# Side-chain preferences at a nanobody interface with a DUF1971 protein

The target was a DUF1971 domain-containing protein from Pseudomonadota, possibly a single domain of a longer chain. Its binding site combined a β-strand surface with neighbouring loops and a short helical segment.

Target sequence: MAQLPHGLVAYKRTPVFDQDSLPAGLRREHRTKPGVWALIHVIEGRLRCRIHDPAHEEILEPGKPGVVQPEQPHDVEPLGPMRMFVEFHAMP

Starting nanobody (VHH) sequence: QVQLQESGGGLVQPGSSLRLSCAASGFTSDIDFMHWVRQAPGKGPEWVSSILIPLGSTNYATSVKGRFSISRDNPSKTLYLQMNSLRPEDSAVYYCAAEDENDDSGFFTSLAYRGQGTQVTVSS

Structure prediction before any mutation:
């Protein structure tokens, strides 16, 4: 996982999702928009985040967020009951 | 019903400038992103530029960076593309595009709306 660059500003966050409400589109390969970084926060439980190019994965949990770079293909999958949200960042 | 209408295209010589406009109506709330996309004959659509309206942040395709400038007049909701130093490879139909206001603004989604397009032709 990349680190979030200095100087970005949060401009939006998703609702909190659980293992049942997580949209199917996020469980399939999808990407962030140009110039947008996503910070994936886990409130409870565990979430698998797979980066597709180059391929690797990390298990996300409370205090251990995921970082998605602009246009980076990825997906997420709950590893049991969990709660999470995404916060979007961009340069001002 | 969201409507987008592009204008400002034309036939110009290499090195010329053009300013495209996109009139937007029918949105019930502010959207986060607006885009310019172009399509040359026999090619797929090419993303050109985006603006993140809440922050005013802009992004450009490598092929146009330094030559094109996207902007938006927030009161009128008019989107602009200033195109300088035009080249023959910039010839295309240019579309403005917007996403559904219900989309998560940070993730790729299908563009929900676009206009009819405006033709830009750069030739000697």
């Amino acid at each position: 996982m990349a680190q979030l660059p200095h100087g970005l500003v949060a401009y939006k966050r998703t609702p909190v999702f659980d293992q049942d409400s997580l949209p199917a589109g996020l469980r399939r390969e999808h990407r962030t928009k140009p110039g947008v970084w996503a910070l994936i926060h886990v409130i409870e439980g565990r979430l698998r985040c797979r980066i597709h190019d180059p391929a690797h994965e990390e298990i996300l949990e409370p205090g251990k967020p995921g970082v998605v770079q602009p246009e980076q293909p990825h997906d997420v999958e709950p590893l049991g009951p969990m709660r999470m949200f995404v916060e979007f960042h961009a340069m001002p | 019903q969201v409507q987008l209408q592009e204008s400002g295209g034309g036939l110009v010589q290499p090195g010329s400038s053009l300013r495209l406009s996109c009139a937007a109506s029918g949105f019930t709330s502010d959207i986060d992103f607006m885009h310019w996309v172009r399509q040359a004959p026999g090619k797929g659509p090419e993303w050109v530029s985006s603006i993140l309206i809440p922050l005013g942040s802009t992004n450009y395709a490598t092929s146009v960076k330094g030559r094109f400038s996207i902007s938006r007049d927030n009161p009128s909701k008019t989107l602009y593309l200033q195109m300088n130093s035009l080249r023959p490879e910039d010839s295309a139909v240019y579309y403005c595009a917007a996403e559904d206001e219900n989309d998560d603004s940070g993730f790729f989604t299908s563009l929900a709306y676009r206009g009819q397009g405006t033709q830009v032709t750069v030739s000697s």

All structures and binding effects described here were predicted by computation, and none was measured in a laboratory. Residues are numbered sequentially along each chain, without an antibody numbering scheme.

In the starting model, the nanobody's CDR1 and CDR2 met the strand carrying target Val9, Tyr11 and Lys12, and CDR2 also reached the target's C-terminus. CDR3 lay along the target loop around Lys33 and extended to target Leu26 and Phe88. Each round mutated the current lead, meaning the best design so far, and was judged against it.

## The Tyr11 strand and the Lys33 loop of the target

Round 1 introduced Leu52Arg in CDR2, and the predicted effect was negative. Binder Leu52 had rested against target Tyr11, whereas the arginine variant could not be placed reliably on the target. A long, charged side chain may have been a poor substitute for compact hydrophobic contact with the ring. The starting design remained the current lead.

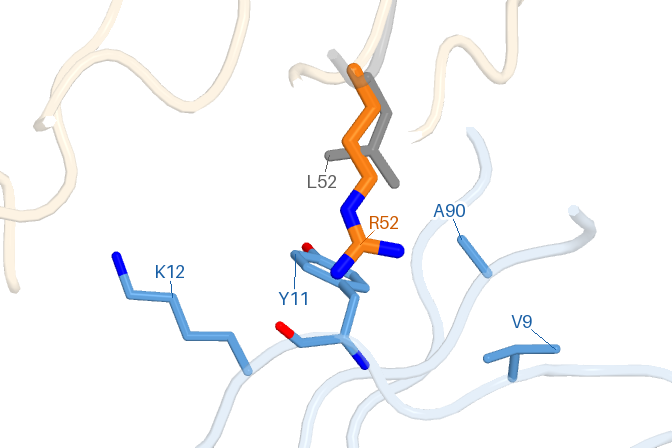
Leu52Arg overlaid on the earlier pose, with the old side chain in gray, the new one in orange, and target Val9, Tyr11, Lys12 and Ala90 in blue. These views use one predicted model apiece and draw its polar contacts as dashes; a bond that most other predictions lack is treated as absent in the text.

In round 2, Asn59Trp/Glu99Asp/Phe108Gln gave a predicted gain. In CDR2, Trp59 lay against target Gly35, where asparagine had touched target Pro34. In CDR3, the shorter Asp99 preserved the salt bridge to target Lys33. Binder Gln108 kept the backbone hydrogen bond with target Arg31, added packing along Arg31, Thr32 and Lys33, and hydrogen-bonded to the Thr32 backbone. A flexible amide plausibly suited this loop's exposed backbone, although the gain could not be assigned to one mutation. All three were carried forward.

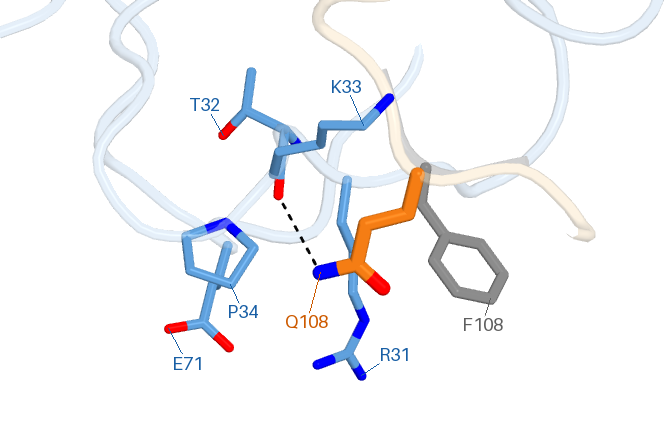
Phe108Gln beside target Arg31, Thr32, Lys33 and Pro34.

Leu55Asp/Ser57Asp/Phe107Ile, tested in round 3, was computed to be strongly unfavorable. Binder Leu55 had covered target Val9, Tyr11, Ala90 and Pro92, while binder Ser57 bonded to the backbone of target Met91. Binder Phe107 had sat among target Leu26, His30, Thr32, His74, Val86 and Phe88. No dependable complex emerged, perhaps because two carboxylates approached a largely nonpolar patch while CDR3 lost an aromatic ring.

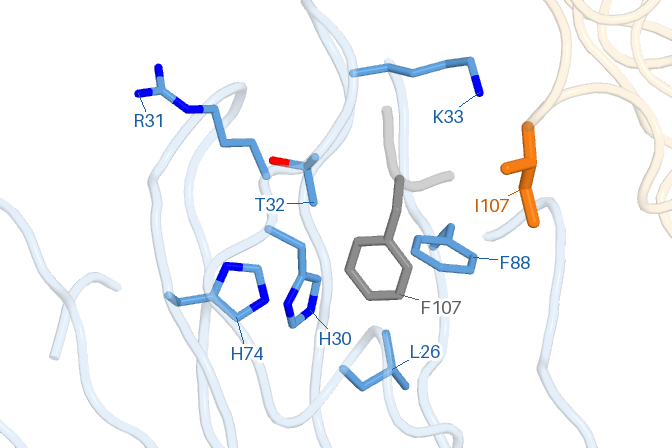
Phe107Ile overlaid on the earlier pose, near target Leu26, His30 and Phe88.

Round 4 combined Trp59Asn/Gln108Tyr/Leu111Tyr and produced a predicted loss. The binder's restored Asn59 only grazed target Pro34 and Gly35. Its Tyr108 made a backbone hydrogen bond to target Lys33 but lacked glutamine's other loop contacts. Binder position 111 had no steady contact before or after, which made the other two mutations the likelier causes.

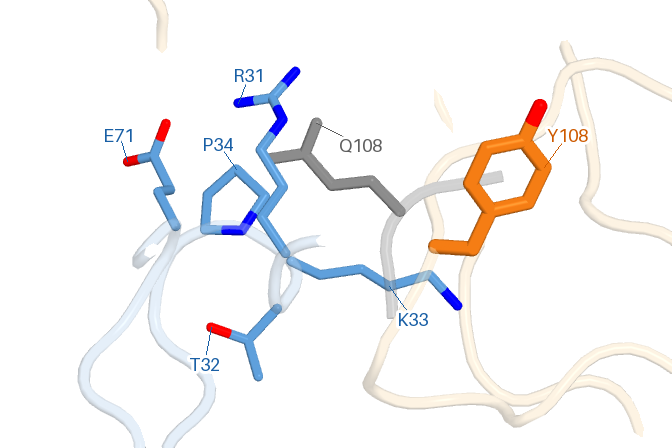
Gln108Tyr with target Arg31, Thr32, Lys33 and Glu71.

## The target surface from Phe88 to Lys12

With Phe107Leu alone, the round 5 variant was expected to be a weaker binder. Of the target pocket that had surrounded phenylalanine, leucine reached only His30, and the backbone hydrogen bonds from binder positions 105 and 107 to target Lys33 disappeared. Hydrophobicity alone seemed insufficient here; the broad, flat ring probably filled the pocket and helped position the adjacent backbone.

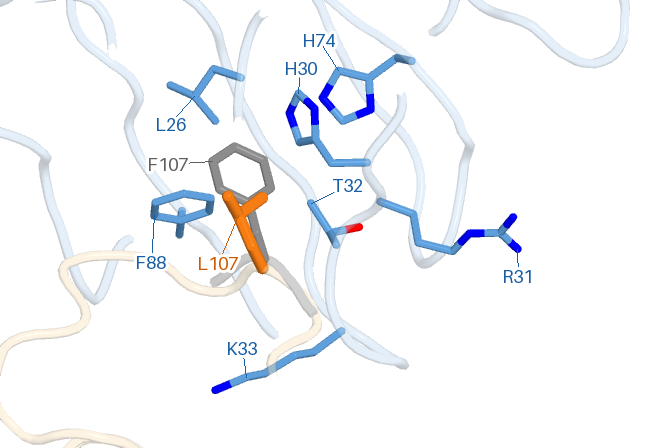
Phe107Leu among target Leu26, His30, His74 and Phe88.

The CDR1 mutation Asp32Thr had a negative predicted effect in round 6. Threonine still touched target Tyr11 but gave up aspartate's packing and salt bridge with target Lys12. Binder Phe33 also lost contact with target Val36. This single change suggested that a negative charge opposite the lysine was useful.

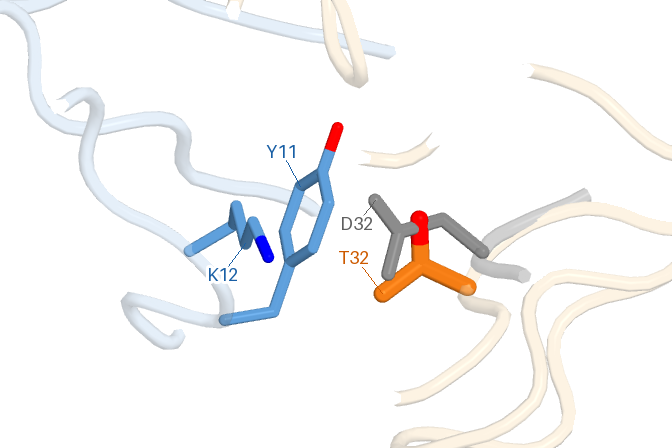
Asp32Thr opposite target Tyr11 and Lys12.

Round 7 brought Phe33Asp/Leu52Met/Gly106Tyr and a large predicted loss. Binder Phe33 had spanned target Tyr11, Lys33 and Val36, with binder Leu52 sharing the tyrosine, while binder Gly106 had paired backbone to backbone with target Lys33. The variant had no trustworthy bound orientation. Lost aromatic packing and crowding at the former glycine were both plausible causes.

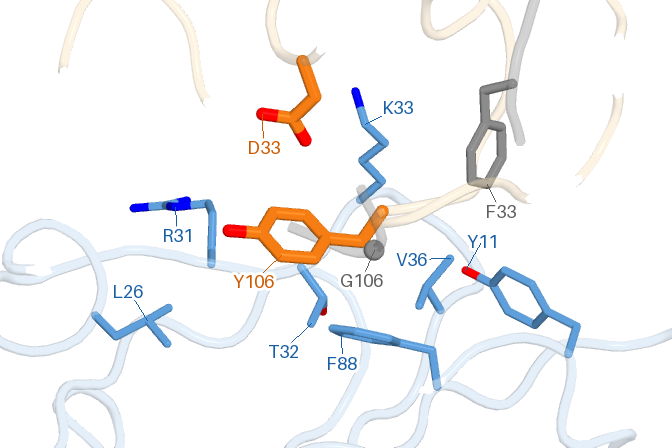
Gly106Tyr and Phe33Asp with target Tyr11, Lys33, Val36 and Phe88.

For Phe33Trp/Leu55Phe/Phe107His in round 8, the predicted effect was strongly negative, and the arrangement of the complex was uncertain. Two binder residues that had touched target Tyr11 became bulkier, while the ring facing target Leu26, Val86 and Phe88 became smaller and more polar. Having rings at all three positions was apparently no guarantee of fit.

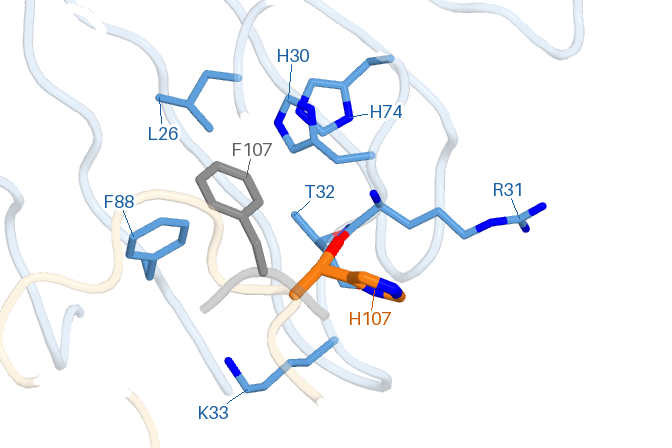
Phe107His near target Leu26, His30, Thr32 and Phe88.

Phe33Thr/Pro54Ala/Leu55Phe was computed to be highly unfavorable in round 9. All three original binder residues had contacted target Tyr11, so shrinking two and enlarging the third may have disrupted a shared surface around that ring. Without a reliable model of the complex, their contributions could not be separated.

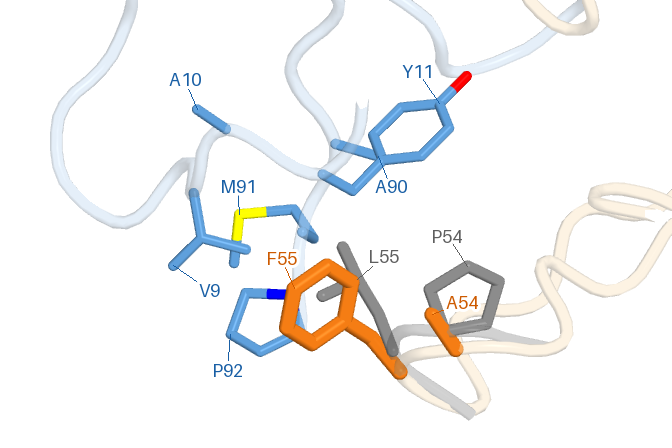
Leu55Phe and Pro54Ala beside target Val9, Tyr11, Ala90 and Pro92.

Round 10 tested Asp32Asn/Ser105Tyr/Phe107Ser, with a predicted loss. The binder's neutral Asn32 retained target Tyr11 but lost the Lys12 salt bridge, as threonine had. Binder Ser107 only brushed target Lys33, while binder Tyr105 took over much of the vacated pocket, touching target Leu26, His30, Arg31, Thr32 and Phe88. Binder Gly106 switched its backbone partner from target Lys33 to Arg31, and binder Gln108 lost its bond to target Thr32 and its packing against Lys33. A nearby ring could evidently occupy the pocket in the model, though without making up for the combined changes.

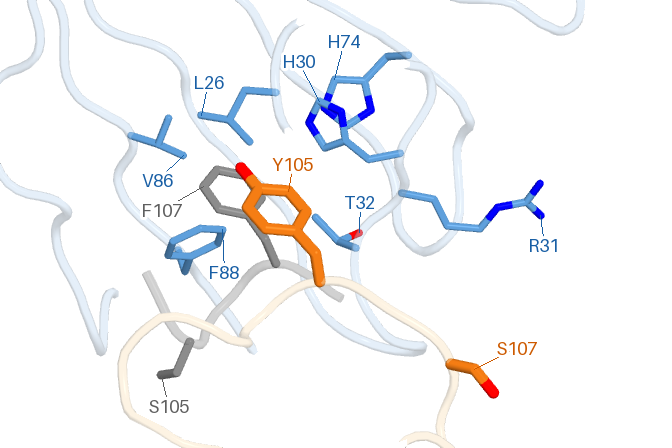
Phe107Ser and Ser105Tyr near target Leu26, His30 and Phe88, with the old binder overlaid on the new pose.

## Contacts along the binder's CDR loops

In round 11, Ser57Tyr/Trp59Asn/Gln108Tyr was expected to be a much weaker binder. The replaced residues had engaged the target's Met91 backbone, Gly35 and Arg31–Lys33 stretch, respectively, and no convincing docked arrangement remained. Round 4 had included the latter two mutations with a smaller predicted penalty, which cast suspicion on the bulky binder Tyr57 without isolating it.

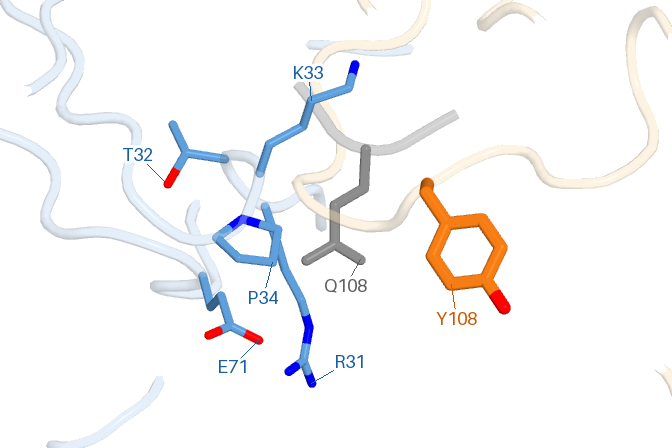
Gln108Tyr overlaid on the earlier pose, beside target Arg31, Thr32 and Lys33.

Leu52Ile/Asp104Tyr/Phe107Gln led to a large predicted loss in round 12, leaving the nanobody's position unresolved. Binder Asp104 had made only glancing contact with target Thr14 and Phe88. The other mutations altered better-developed contacts, changing the side-chain branching against target Tyr11 and offering a polar amide to the mostly hydrophobic pocket. Any of the three could have contributed.

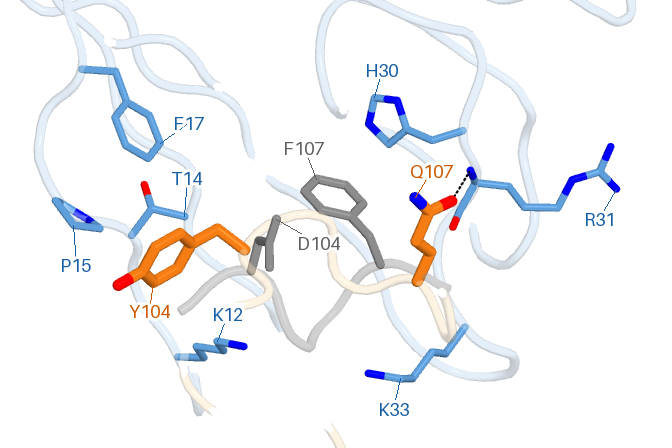
Phe107Gln and Asp104Tyr with target Thr14, Pro15, Phe17 and His30.

Round 13 examined Gln108Tyr by itself, and it was computed to be unfavorable. Glutamine's packing and hydrogen bonds along the target loop gave way to marginal contact with Lys33, and binder Ser105 lost its backbone bond to that lysine. This direct comparison suggested that a slender amide followed the loop more closely than a rigid aromatic side chain could.

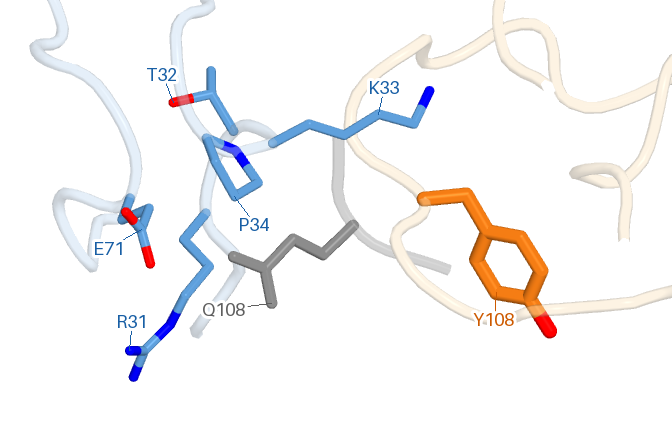
Gln108Tyr alongside target Arg31, Thr32, Lys33 and Pro34.

The predicted effect of Leu52His/Leu55Met/Gly106Arg in round 14 was sharply negative, with no credible binding geometry. Both binder leucines on target Tyr11 were replaced, together with the glycine paired to target Lys33. As in round 7, a large side chain at binder position 106 may have obstructed the close approach of the backbones, although neither round changed it alone.

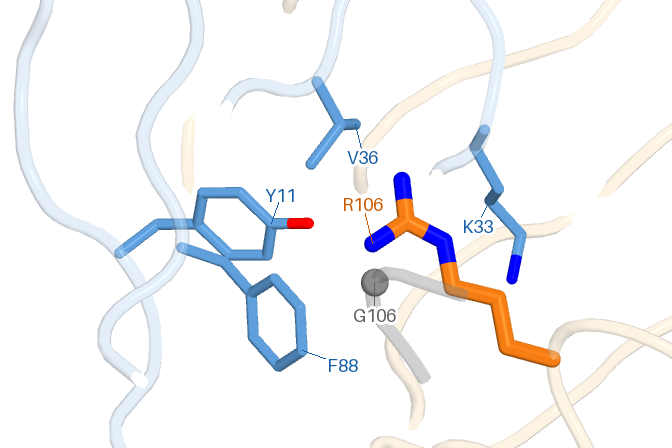
Gly106Arg overlaid on the earlier pose, near target Tyr11, Lys33, Val36 and Phe88.

Round 15 applied Asp32Tyr/Leu52Met/Asp103Glu, giving a large predicted loss. The original residues had contacted target Tyr11 and Lys12, Tyr11, and Pro15, respectively. Tyrosine removed the charge needed for the Lys12 salt bridge and added bulk, but the complex was too uncertain to show whether the two more conservative mutations also mattered.

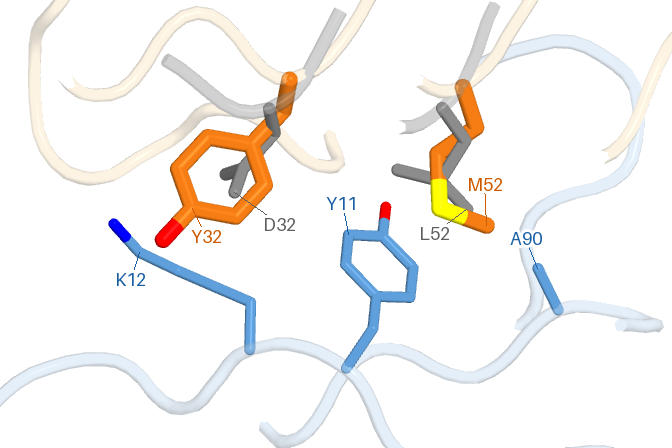
Asp32Tyr and Leu52Met with target Tyr11, Lys12 and Ala90.

Phe33Trp/Trp59Asn/Gln108Tyr, in round 16, was expected to yield a weaker binder. Binder Trp33 maintained packing with target Lys33 and Val36 and formed a hydrogen bond to target Tyr11, so the larger ring could be accommodated in this model. However, binder Asn59 scarcely reached target Pro34, and binder Tyr108 offered only a backbone bond to target Lys33. The outcome resembled that of Gln108Tyr alone, leaving the value of Trp33 open.

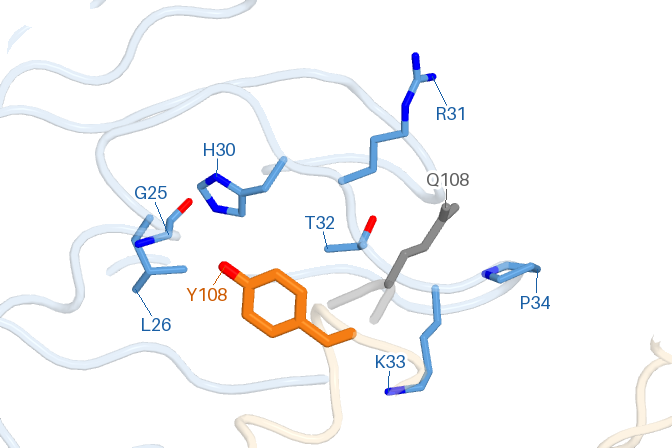
Gln108Tyr with target His30, Arg31, Thr32 and Lys33.

## The central stretch of the binder's CDR3

Round 17 introduced Ser57Tyr/Asp103Gly/Phe107Tyr, which was computed to be very unfavorable and gave no well-defined complex. Binder Tyr57 again replaced the small residue bonded to target Met91, and glycine removed the side chain at a position touching target Pro15, possibly loosening CDR3. The added hydroxyl of binder Tyr107 may also have been difficult to bury near target Leu26 and Val86.

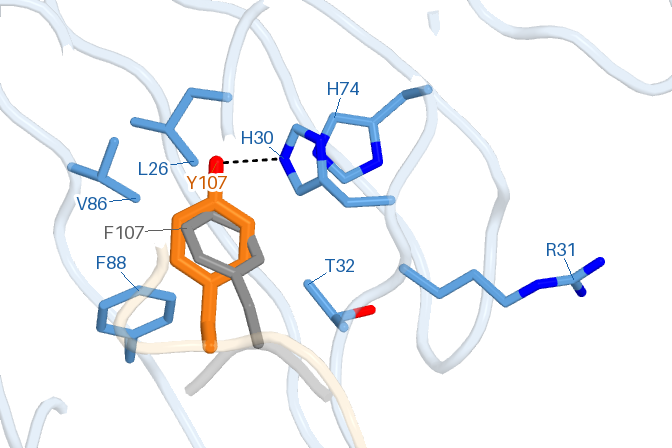
Phe107Tyr among target Leu26, His30, Val86 and Phe88.

Round 18 introduced Asn102Pro, which produced a large predicted gain and was carried forward. Asparagine had only skimmed target Lys12, whereas proline packed against target Lys12 and Phe88 and formed a backbone hydrogen bond with target Lys33. Its nonpolar ring and restricted backbone may have both filled this surface and favored a suitable loop shape.

The binding pose shifted as well. Binder Glu101 gained a backbone bond to target Lys33, and binder Asp103 and Asp104 reached target Thr32 and His30, respectively. In exchange, binder Phe33 left target Val36, binder Leu55 left target Pro92, and binder Ser105 lost its bond to target Lys33.

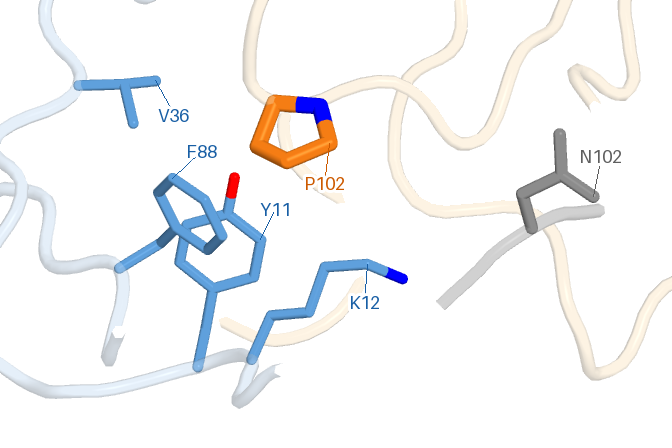
Asn102Pro near target Tyr11, Lys12, Val36 and Phe88, with the old binder overlaid on the new pose.

## The interface as a whole

The best design overall carried Asn59Trp/Glu99Asp/Asn102Pro/Phe108Gln. Its interface was modelled with confidence, and it was expected to be a much stronger binder than the starting nanobody.

Final sequence: QVQLQESGGGLVQPGSSLRLSCAASGFTSDIDFMHWVRQAPGKGPEWVSSILIPLGSTWYATSVKGRFSISRDNPSKTLYLQMNSLRPEDSAVYYCAADDEPDDSGFQTSLAYRGQGTQVTVSS

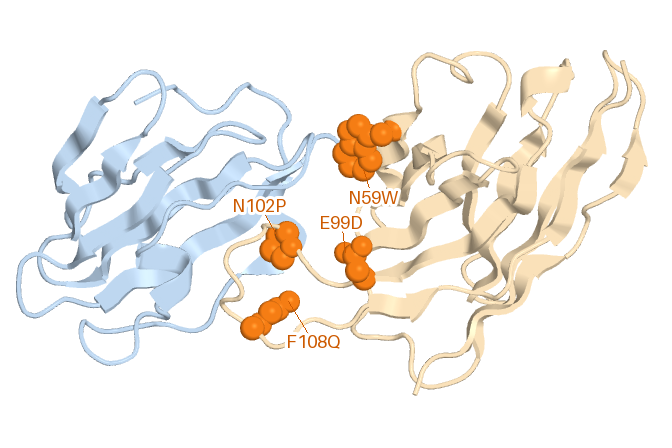
The final complex, with the target in pale blue, the binder in pale orange and side chains differing from the start as orange spheres.

On the strand surface, the predictions favored enclosing target Tyr11 with the binder's hydrophobic Phe33, Leu52, Pro54 and Leu55. Acidic residues at binder positions 32 and 99 paired with target Lys12 and Lys33. In CDR2, a small, polar Ser57 met the target Met91 backbone, and Trp59 covered target Gly35, though neither was tested alone.

In CDR3, the predictions favored a rigid Pro102 against target Lys12 and Phe88, and an aromatic Phe107, which in the final pose contacted target Thr14, Pro23, Leu26 and Phe88. Glutamine was preferred to tyrosine at binder position 108, but positions 106 to 108 were compared only before the pose shifted, and Gly106 and Gln108 were not among the final contacts. The changes to avoid, on these predictions, were neutralizing binder Asp32, placing arginine at 52 and exchanging Phe107 for leucine. Combined mutations also argued, less directly, against charge at binder position 55 and bulky side chains at 57 or 106.